Fitting a nanobody to a DUF6634 family protein

An exposed beta sheet poses a mixed chemical problem. Its hydrophobic side chains offer surface to bury, but the backbone groups and charges around them must give up water when covered, and they need new partners in return. The target here, a DUF6634 family protein from Phyllobacteriaceae, presented such a site, with leucine, valine and phenylalanine on its strands and several arginines nearby.

The target sequence, possibly one domain of the protein: GSLPEELAGVEPPILDRWAPAFGNNVFLVGLSTGHPKLIGENRLISTSELMLVSEDQTWARTLSRWYRLGREVSRTELDG

The starting nanobody: QVQLQESGGGLVQPGGSLRLSCAASGRIDGTYLDSWFRQAPGKEREFVATAIFGEGITFYADSVQGRFTVSRDNAKNTVYLQMNSLKPEDTAVYYCAILAHTGGEPNADYWGQGTQVTVSS

In silico complex, binder last:
């Protein structure tokens, strides 16, 4: 799908192996590449609050920034 | 603040198993990510596995999927990495980390000092 107009000329970080998580708000967890505050590839993060996700799940906006989304991971039950 | 202490590393033959432990002192309220990373000589540190506390979400690097399992003992405030079917390419210093979700980006990170795993015949 096409990138939103706001993303034109900007290269947002990629969030791969991502999943939504639910604390006091909804946010994303995943492996970040190209994050402006995290040098290196595939850096594990949790994002600020999730604001928007495209219907085809190719991009998202958090309170902080845009992300290009890679693979969504399947939920796995944790033994607790 | 949270202090992390890894244990359980050692020398093992290919095909063997090890269980790493990460004991945490202190508490983190809310959501956080129990995570394992590793760094082989001459390579950058790489992600291995994570589990999100309080959620049913775990995920693993492709290279360890199906062989490694993360688990947690809440009473001991300890996270484990069960490593099965070990290969020479798993040789590395393994670090546990906790990434606290605070609502900002990036997370507040807490790191252990690492434990050596060597897989060699």
């Amino acid at each position: 799908g096409s990138l939103p107009e706001e993303l034109a000329g900007v290269e947002p970080p990629i969030l791969d192996r991502w999943a939504p998580a639910f604390g006091n708000n909804v946010f994303l967890v995943g492996l970040s590449t190209g994050h402006p505050k995290l040098i290196g590839e595939n850096r594990l993060i949790s994002t600020s609050e999730l604001m928007l996700v495209s219907e085809d799940q190719t991009w998202a906006r958090t309170l902080s920034r845009w992300y290009r989304l890679g693979r969504e991971v399947s939920r796995t039950e944790l033994d607790g | 603040q949270v202090q992390l202490q890894e244990s359980g590393g050692g020398l093992v033959q290919p095909g063997g198993s090890l269980r790493l432990s990460c004991a945490a002192s202190g508490r983190i309220d809310g959501t956080y990510l129990d995570s394992w990373f590793r760094q082989a000589p001459g390579k950058e540190r790489e992600f291995v596995a994570t589990a999100i506390f309080g959620e049913g979400i775990t995920f693993y690097a492709d290279s360890v999927q199906g062989r490694f399992t993360v688990s947690r003992d809440n009473a001991k405030n300890t996270v484990y990495l069960q490593m099965n079917s070990l290969k020479p390419e798993d040789t590395a210093v393994y670090y546990c980390a906790i990434l606290a979700h605070t609502g900002g980006e990036p997370n507040a990170d807490y790191w252990g000092q690492g434990t050596q795993v060597t897989v060699s015949s």

Every structure and binding effect described here was computed, not measured. Residues are numbered sequentially along each chain, not by an antibody scheme.

In the starting model, the binder's framework and all three binding loops (CDR1, CDR2 and CDR3) converged on target Leu44. CDR2 also ran alongside target Arg75 and Thr76, while CDR3 reached target Ser46 and Arg65. In each round, a script made replacements in the baseline, meaning the best design up to that point.

Round 1 combined Thr50Arg and Thr58Ser in CDR2, and the pair was predicted to impair binding. The two threonines had rested against target Leu44 and Leu78, respectively, and the variant could not be placed reliably. A long, charged arginine may have suited the hydrophobic patch poorly, but its effect could not be separated from the loss of a methyl group at binder position 58.

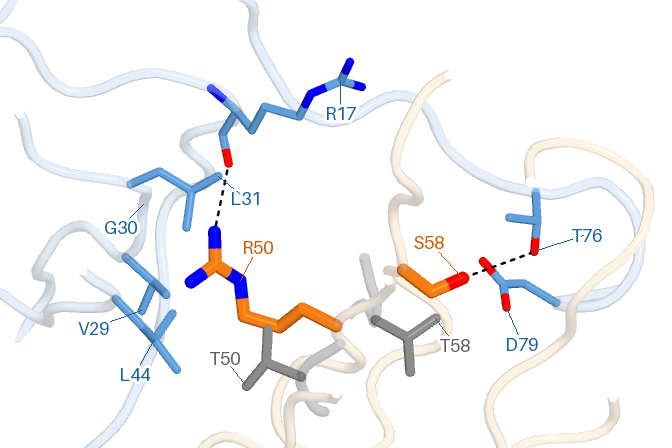
Thr50Arg and Thr58Ser, with old side chains in gray, new ones in orange and target residues, including Leu31, Leu44 and Thr76, in blue. Dashes in these pictures mark polar contacts in a single prediction; only those that persist from model to model count as bonds in the text.

In round 2, Gly103Ala in CDR3 was inferior by the score. The glycine had only grazed target Ser48, and the alanine variant had no dependable pose. Contacts did not explain this, though glycine may have allowed a loop shape that alanine disfavors.

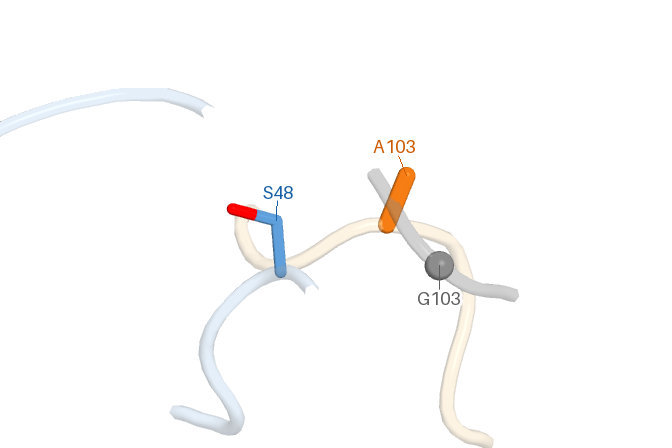
Gly103Ala beside target Ser48.

Round 3 tried Phe59Tyr in CDR2, which was expected to hurt binding. The phenylalanine had lain against target Val29, Leu31, Leu44 and Val73, whereas the tyrosine variant's placement was uncertain. The added hydroxyl plausibly lacked either room or a polar partner among those side chains.

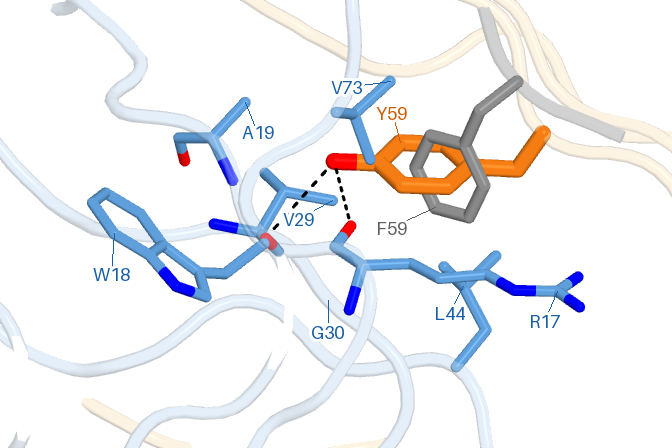
Phe59Tyr with target Arg17, Val29, Leu44 and Val73.

With Glu55Ile in CDR2, round 4 gave a design less likely to bind, by the model. The glutamate had packed against target Phe22, hydrogen-bonded to its backbone and formed a salt bridge with target Arg75. No trustworthy complex emerged with isoleucine, perhaps because its side chain could offer no polar interaction there.

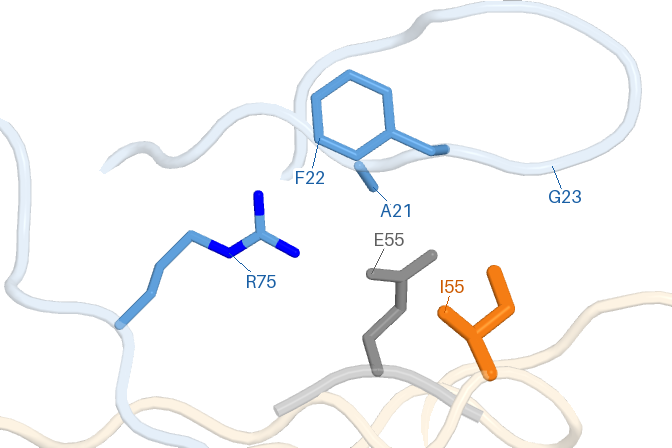
Glu55Ile near target Phe22 and Arg75.

Round 5 introduced Ser35Tyr in CDR1 and was predicted to be deleterious. The serine had made only marginal contact with target Leu44, and the variant's binding geometry was unresolved. A large ring may have been too much for the available space.

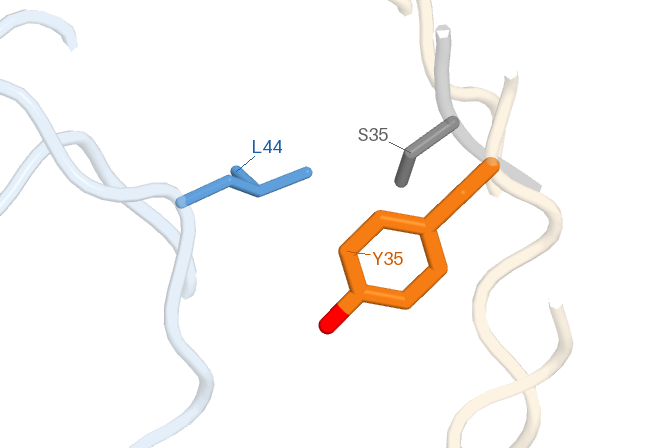
Ser35Tyr beside target Leu44.

Round 6 made Asp109Glu in CDR3, which was predicted to improve binding. The aspartate had held no consistent contact, but the glutamate formed a salt bridge with target Arg43. One extra methylene apparently gave the same negative charge enough reach to find a partner. This design became the baseline.

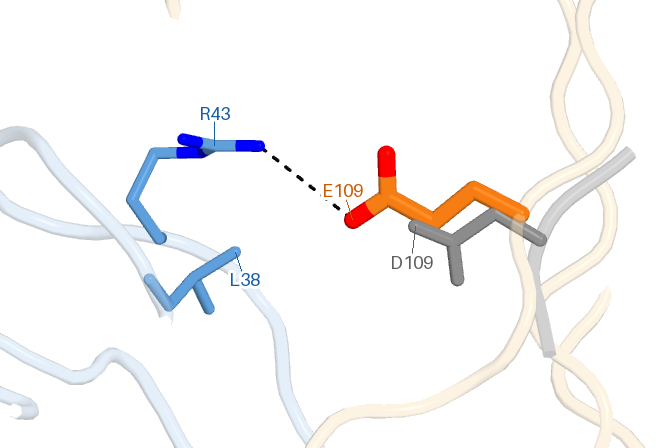
Asp109Glu with target Leu38 and Arg43.

Leu33Gln in CDR1, the replacement in round 7, was inferior by the score. Like the leucine, the glutamine touched target Val29 and Leu44, and it added a hydrogen bond to the backbone of target Ile45. Binder Leu99 gained contact with target Ile45 and Ser46, but binder Phe47 and Thr50 lost theirs with target Leu44. The new bond probably failed to repay the cost of burying an amide and loosening the central packing.

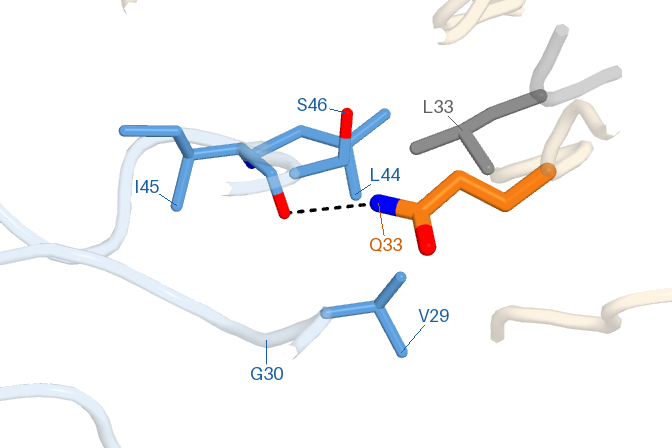
Leu33Gln among target Val29, Leu44, Ile45 and Ser46.

Round 8 tested Ser35Met in CDR1, and it was predicted to impair binding severely. Where serine had just brushed target Leu44, methionine left the model without a credible arrangement. Even a flexible hydrophobic side chain seemed hard to accommodate here.

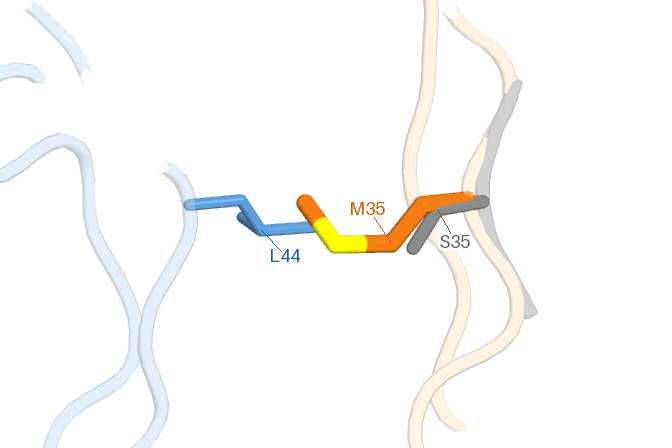
Ser35Met, laid onto the earlier design's pose, beside target Leu44.

In round 9, Leu33Tyr in CDR1 was expected to hurt binding. The leucine's fit against target Val29 and Leu44 gave way to an uncertain pose. Together with the glutamine result, this suggested a position that disliked polar groups, with the ring's bulk a possible further burden.

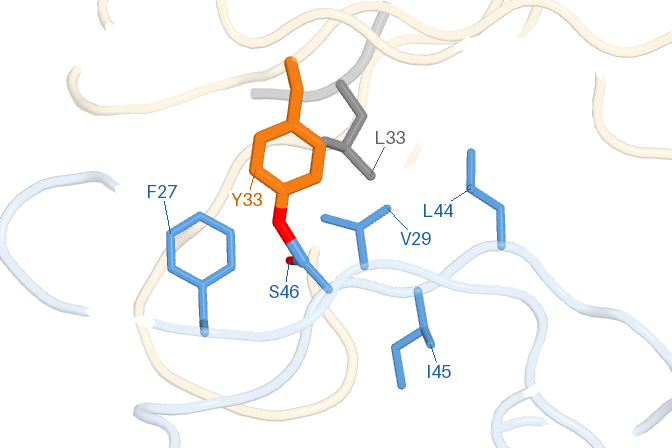
Leu33Tyr with target Phe27, Val29 and Leu44.

Round 10 brought Leu33Met, which was predicted to be neutral. Methionine kept the contacts with target Val29 and Leu44 and extended to target Ile45 and Ser46. Binder Pro106 also reached target Ile45, but target Ser46 lost its packing with binder His101 and a hydrogen bond with binder Asn107. A flexible, nonpolar side chain thus seemed acceptable, with gains and losses roughly cancelling. The baseline kept leucine.

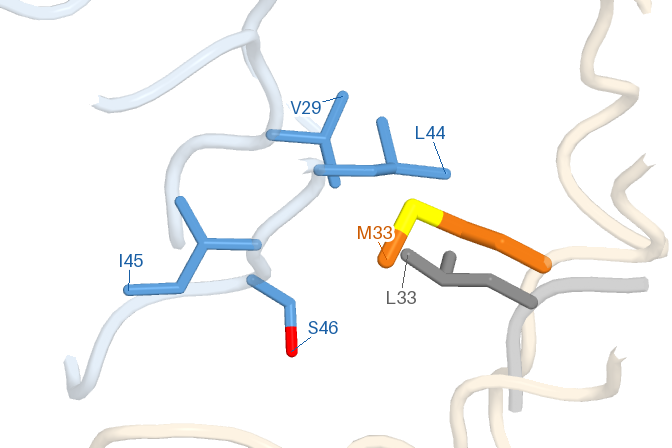
Leu33Met among target Val29, Leu44, Ile45 and Ser46.

In round 11, Ser35Ile in CDR1 made the design far less likely to bind, by the model. The serine's glancing contact with target Leu44 was not converted into packing, since no reliable complex was found. Isoleucine branches close to the backbone and may have crowded its neighbors.

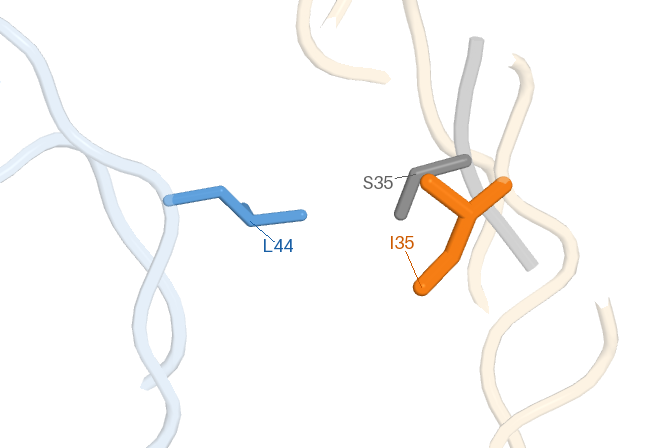
Ser35Ile next to target Leu44.

Round 12 paired Gly56Ser in CDR2 with His101Lys in CDR3, and the result was far inferior by the score. In this baseline, the glycine had lightly touched target Thr76 and Leu78, while the histidine had packed against target Phe27 and Ser46 and hydrogen-bonded to the latter. The variant could not be positioned with confidence. Losing either the glycine's backbone freedom or the histidine's ring could have been responsible.

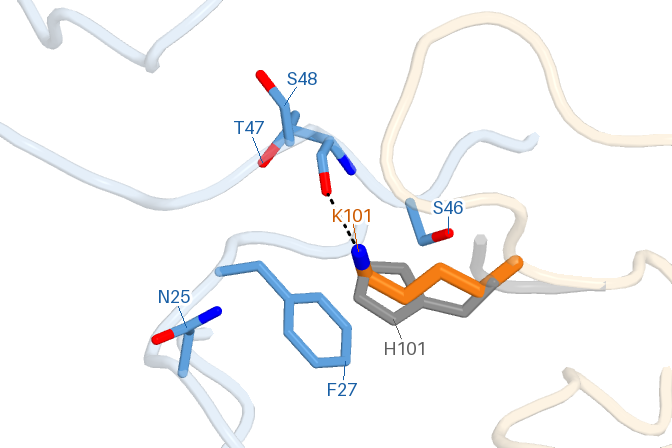
His101Lys with target Asn25, Phe27 and Ser46.

Round 13 examined Ser35Val in CDR1, predicted to be strongly deleterious. Again the faint contact with target Leu44 gave way to an unresolved complex. Tyrosine, methionine, isoleucine and valine are all larger than serine, so a small polar residue may have been needed here, possibly for the nanobody's own structure.

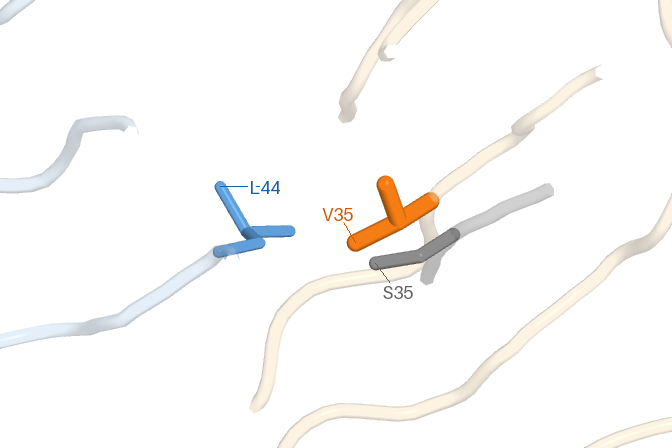
Ser35Val alongside target Leu44.

His101Thr in CDR3, made in round 14, was expected to hurt binding badly. Threonine can form hydrogen bonds, but it is shorter than histidine and has no flat ring, and the model settled on no convincing pose. This single replacement suggested that histidine's ability to meet both target Phe27 and Ser46 mattered, without establishing whether Gly56Ser had been harmless.

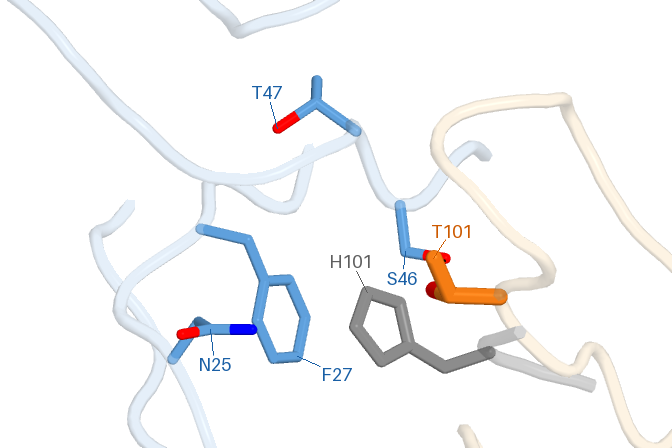
His101Thr with target Phe27, Ser46 and Thr47.

Round 15 made Glu55Gln in CDR2, and it was predicted to improve binding greatly. Glutamine kept the packing against target Phe22 and the hydrogen bond to its backbone. The salt bridge with target Arg75 disappeared, and the glutamine's backbone hydrogen-bonded to that arginine instead. Elsewhere, binder Thr31 gained a bond to the backbone of target Phe22, binder Ile57 packed against target Ala19, and binder Asn107 took up packing against target Ser46 as binder His101 lost it.

An amide can donate as well as accept hydrogen bonds and is cheaper to bury than a carboxylate, which may have suited the exposed target backbone. Removing the charge was unlikely to be the whole explanation, because isoleucine had done that too. Glu55Gln joined Asp109Glu in the baseline.

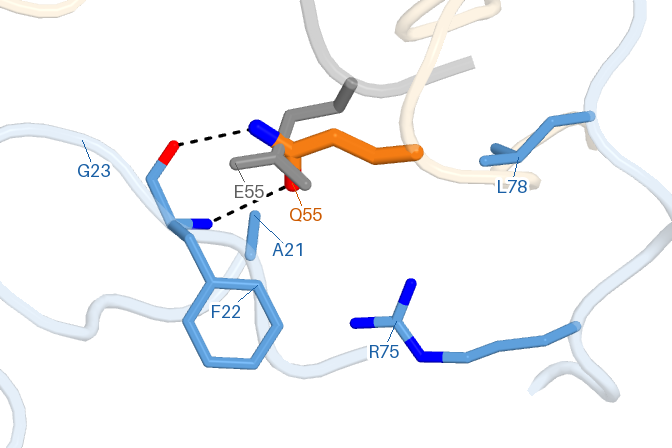
Glu55Gln near target Ala21, Phe22 and Arg75.

Round 16 combined Phe59Ile in CDR2 with Leu99Ile in CDR3, and the design was superior by the score. Binder Ile59 retained the baseline phenylalanine's contacts with target Arg17, Leu31 and Val73, while exchanging target Gly30 and Leu44 for Val29. Binder Ile99 scarcely reached target Leu44, against which the leucine had packed, and binder Glu105 lost a hydrogen bond to target His35. These contacts did not readily explain the gain, and neither replacement could be credited alone. Both were carried forward.

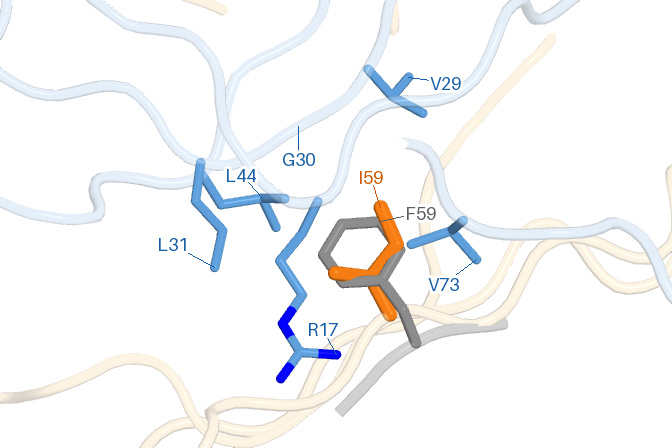
Phe59Ile among target Arg17, Val29, Leu31 and Val73.

In round 17, Ile57Pro in CDR2 was predicted to be deleterious. Proline kept contact with target Ala19 and Arg75 and traded target Ala21 for Val73, while binder Ile52 picked up target Ala21 and Val29. However, the backbone hydrogen bonds from binder Gln55 to target Arg75 and from binder Gly56 to target Thr76 were lost. Proline's ring restricts the main chain and probably pulled its neighbors out of alignment.

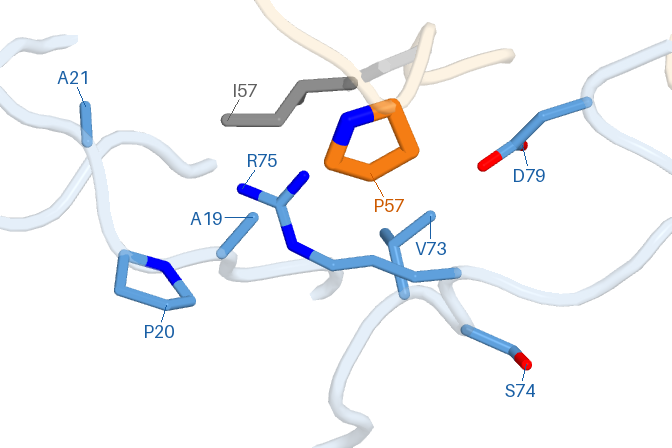
Ile57Pro with target Ala19, Ala21, Val73 and Arg75.

Round 18 tried Gly54His in CDR2, which left the design about level by the score. Both residues only skimmed target Leu78, suggesting that the ring had room but little to interact with. A backbone hydrogen bond appeared between binder Tyr60 and target Arg17 without evident benefit, and the baseline kept glycine.

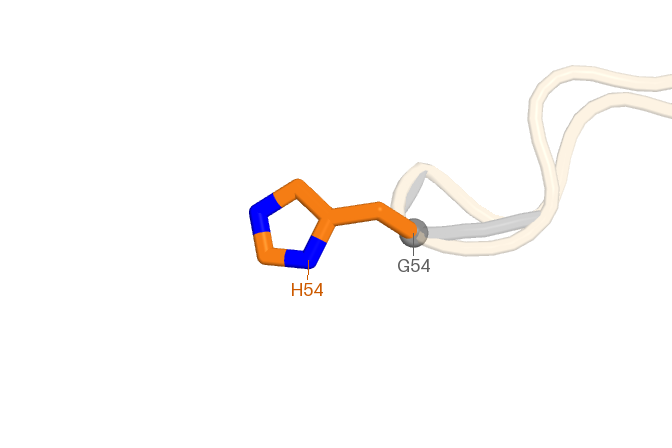
Gly54His, with no target residue close enough to be drawn.

Round 19 introduced Gln55Leu in CDR2 and was predicted to impair binding sharply. Leucine touched target Ala21 but gave up the glutamine's interactions with target Phe22 and Arg75. Binder Gly56 also lost its bonds to target Thr76, and binder Ile57 its packing against target Arg75, although binder Glu105 regained its bond to target His35. As with isoleucine at this position, a purely hydrocarbon side chain seemed unable to anchor the loop.

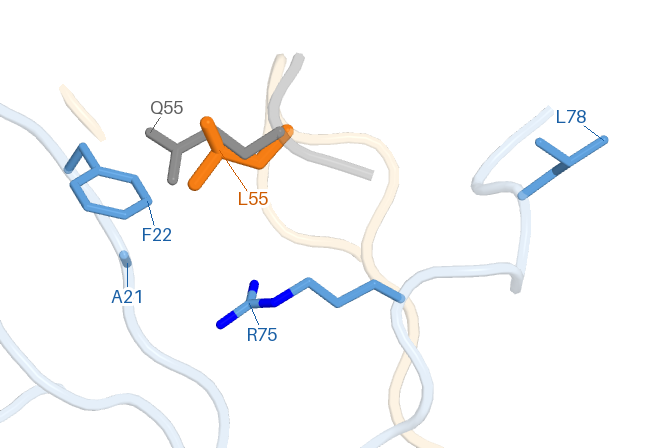
Gln55Leu near target Ala21, Phe22 and Arg75.

The best design overall was the one from round 16, carrying Glu55Gln, Phe59Ile, Leu99Ile and Asp109Glu. It was far superior to the start by the score, and its interface was predicted with confidence.

Its sequence: QVQLQESGGGLVQPGGSLRLSCAASGRIDGTYLDSWFRQAPGKEREFVATAIFGQGITIYADSVQGRFTVSRDNAKNTVYLQMNSLKPEDTAVYYCAIIAHTGGEPNAEYWGQGTQVTVSS

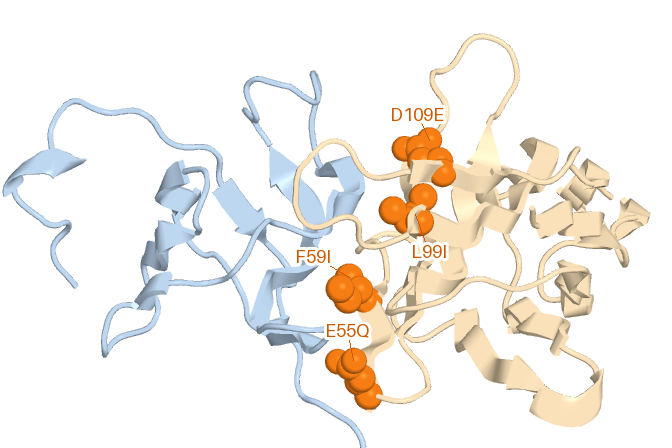
The whole final complex, with the target in pale blue, the binder in pale orange and the side chains that differ from the start as orange spheres.

For this target, the predictions favored a closely fitted, largely nonpolar center. Binder Leu33, Phe37, Phe47, Thr50 and Ile59 together covered target Val29, Leu31 and Leu44. Binder position 33 accepted leucine or methionine, and position 59 accepted phenylalanine or, alongside Leu99Ile, isoleucine. Tyrosine at either position was disfavored, as were glutamine at 33 and every larger residue tried in place of binder Ser35.

Around that center, the predictions favored polar groups with suitable reach and geometry. These were a glutamine at binder position 55 for the backbone of target Phe22, a histidine at 101 for target Phe27 and Ser46, and a glutamate at 109 for target Arg43. Binder Asp62 and Glu105 met other target arginines, and binder Asn107 bonded to target Ser46, though none of these was varied. The models argued against hydrophobic residues at binder position 55, a proline at 57 that disturbed the backbone pairing with target Thr76, and even an added methyl at binder Gly103.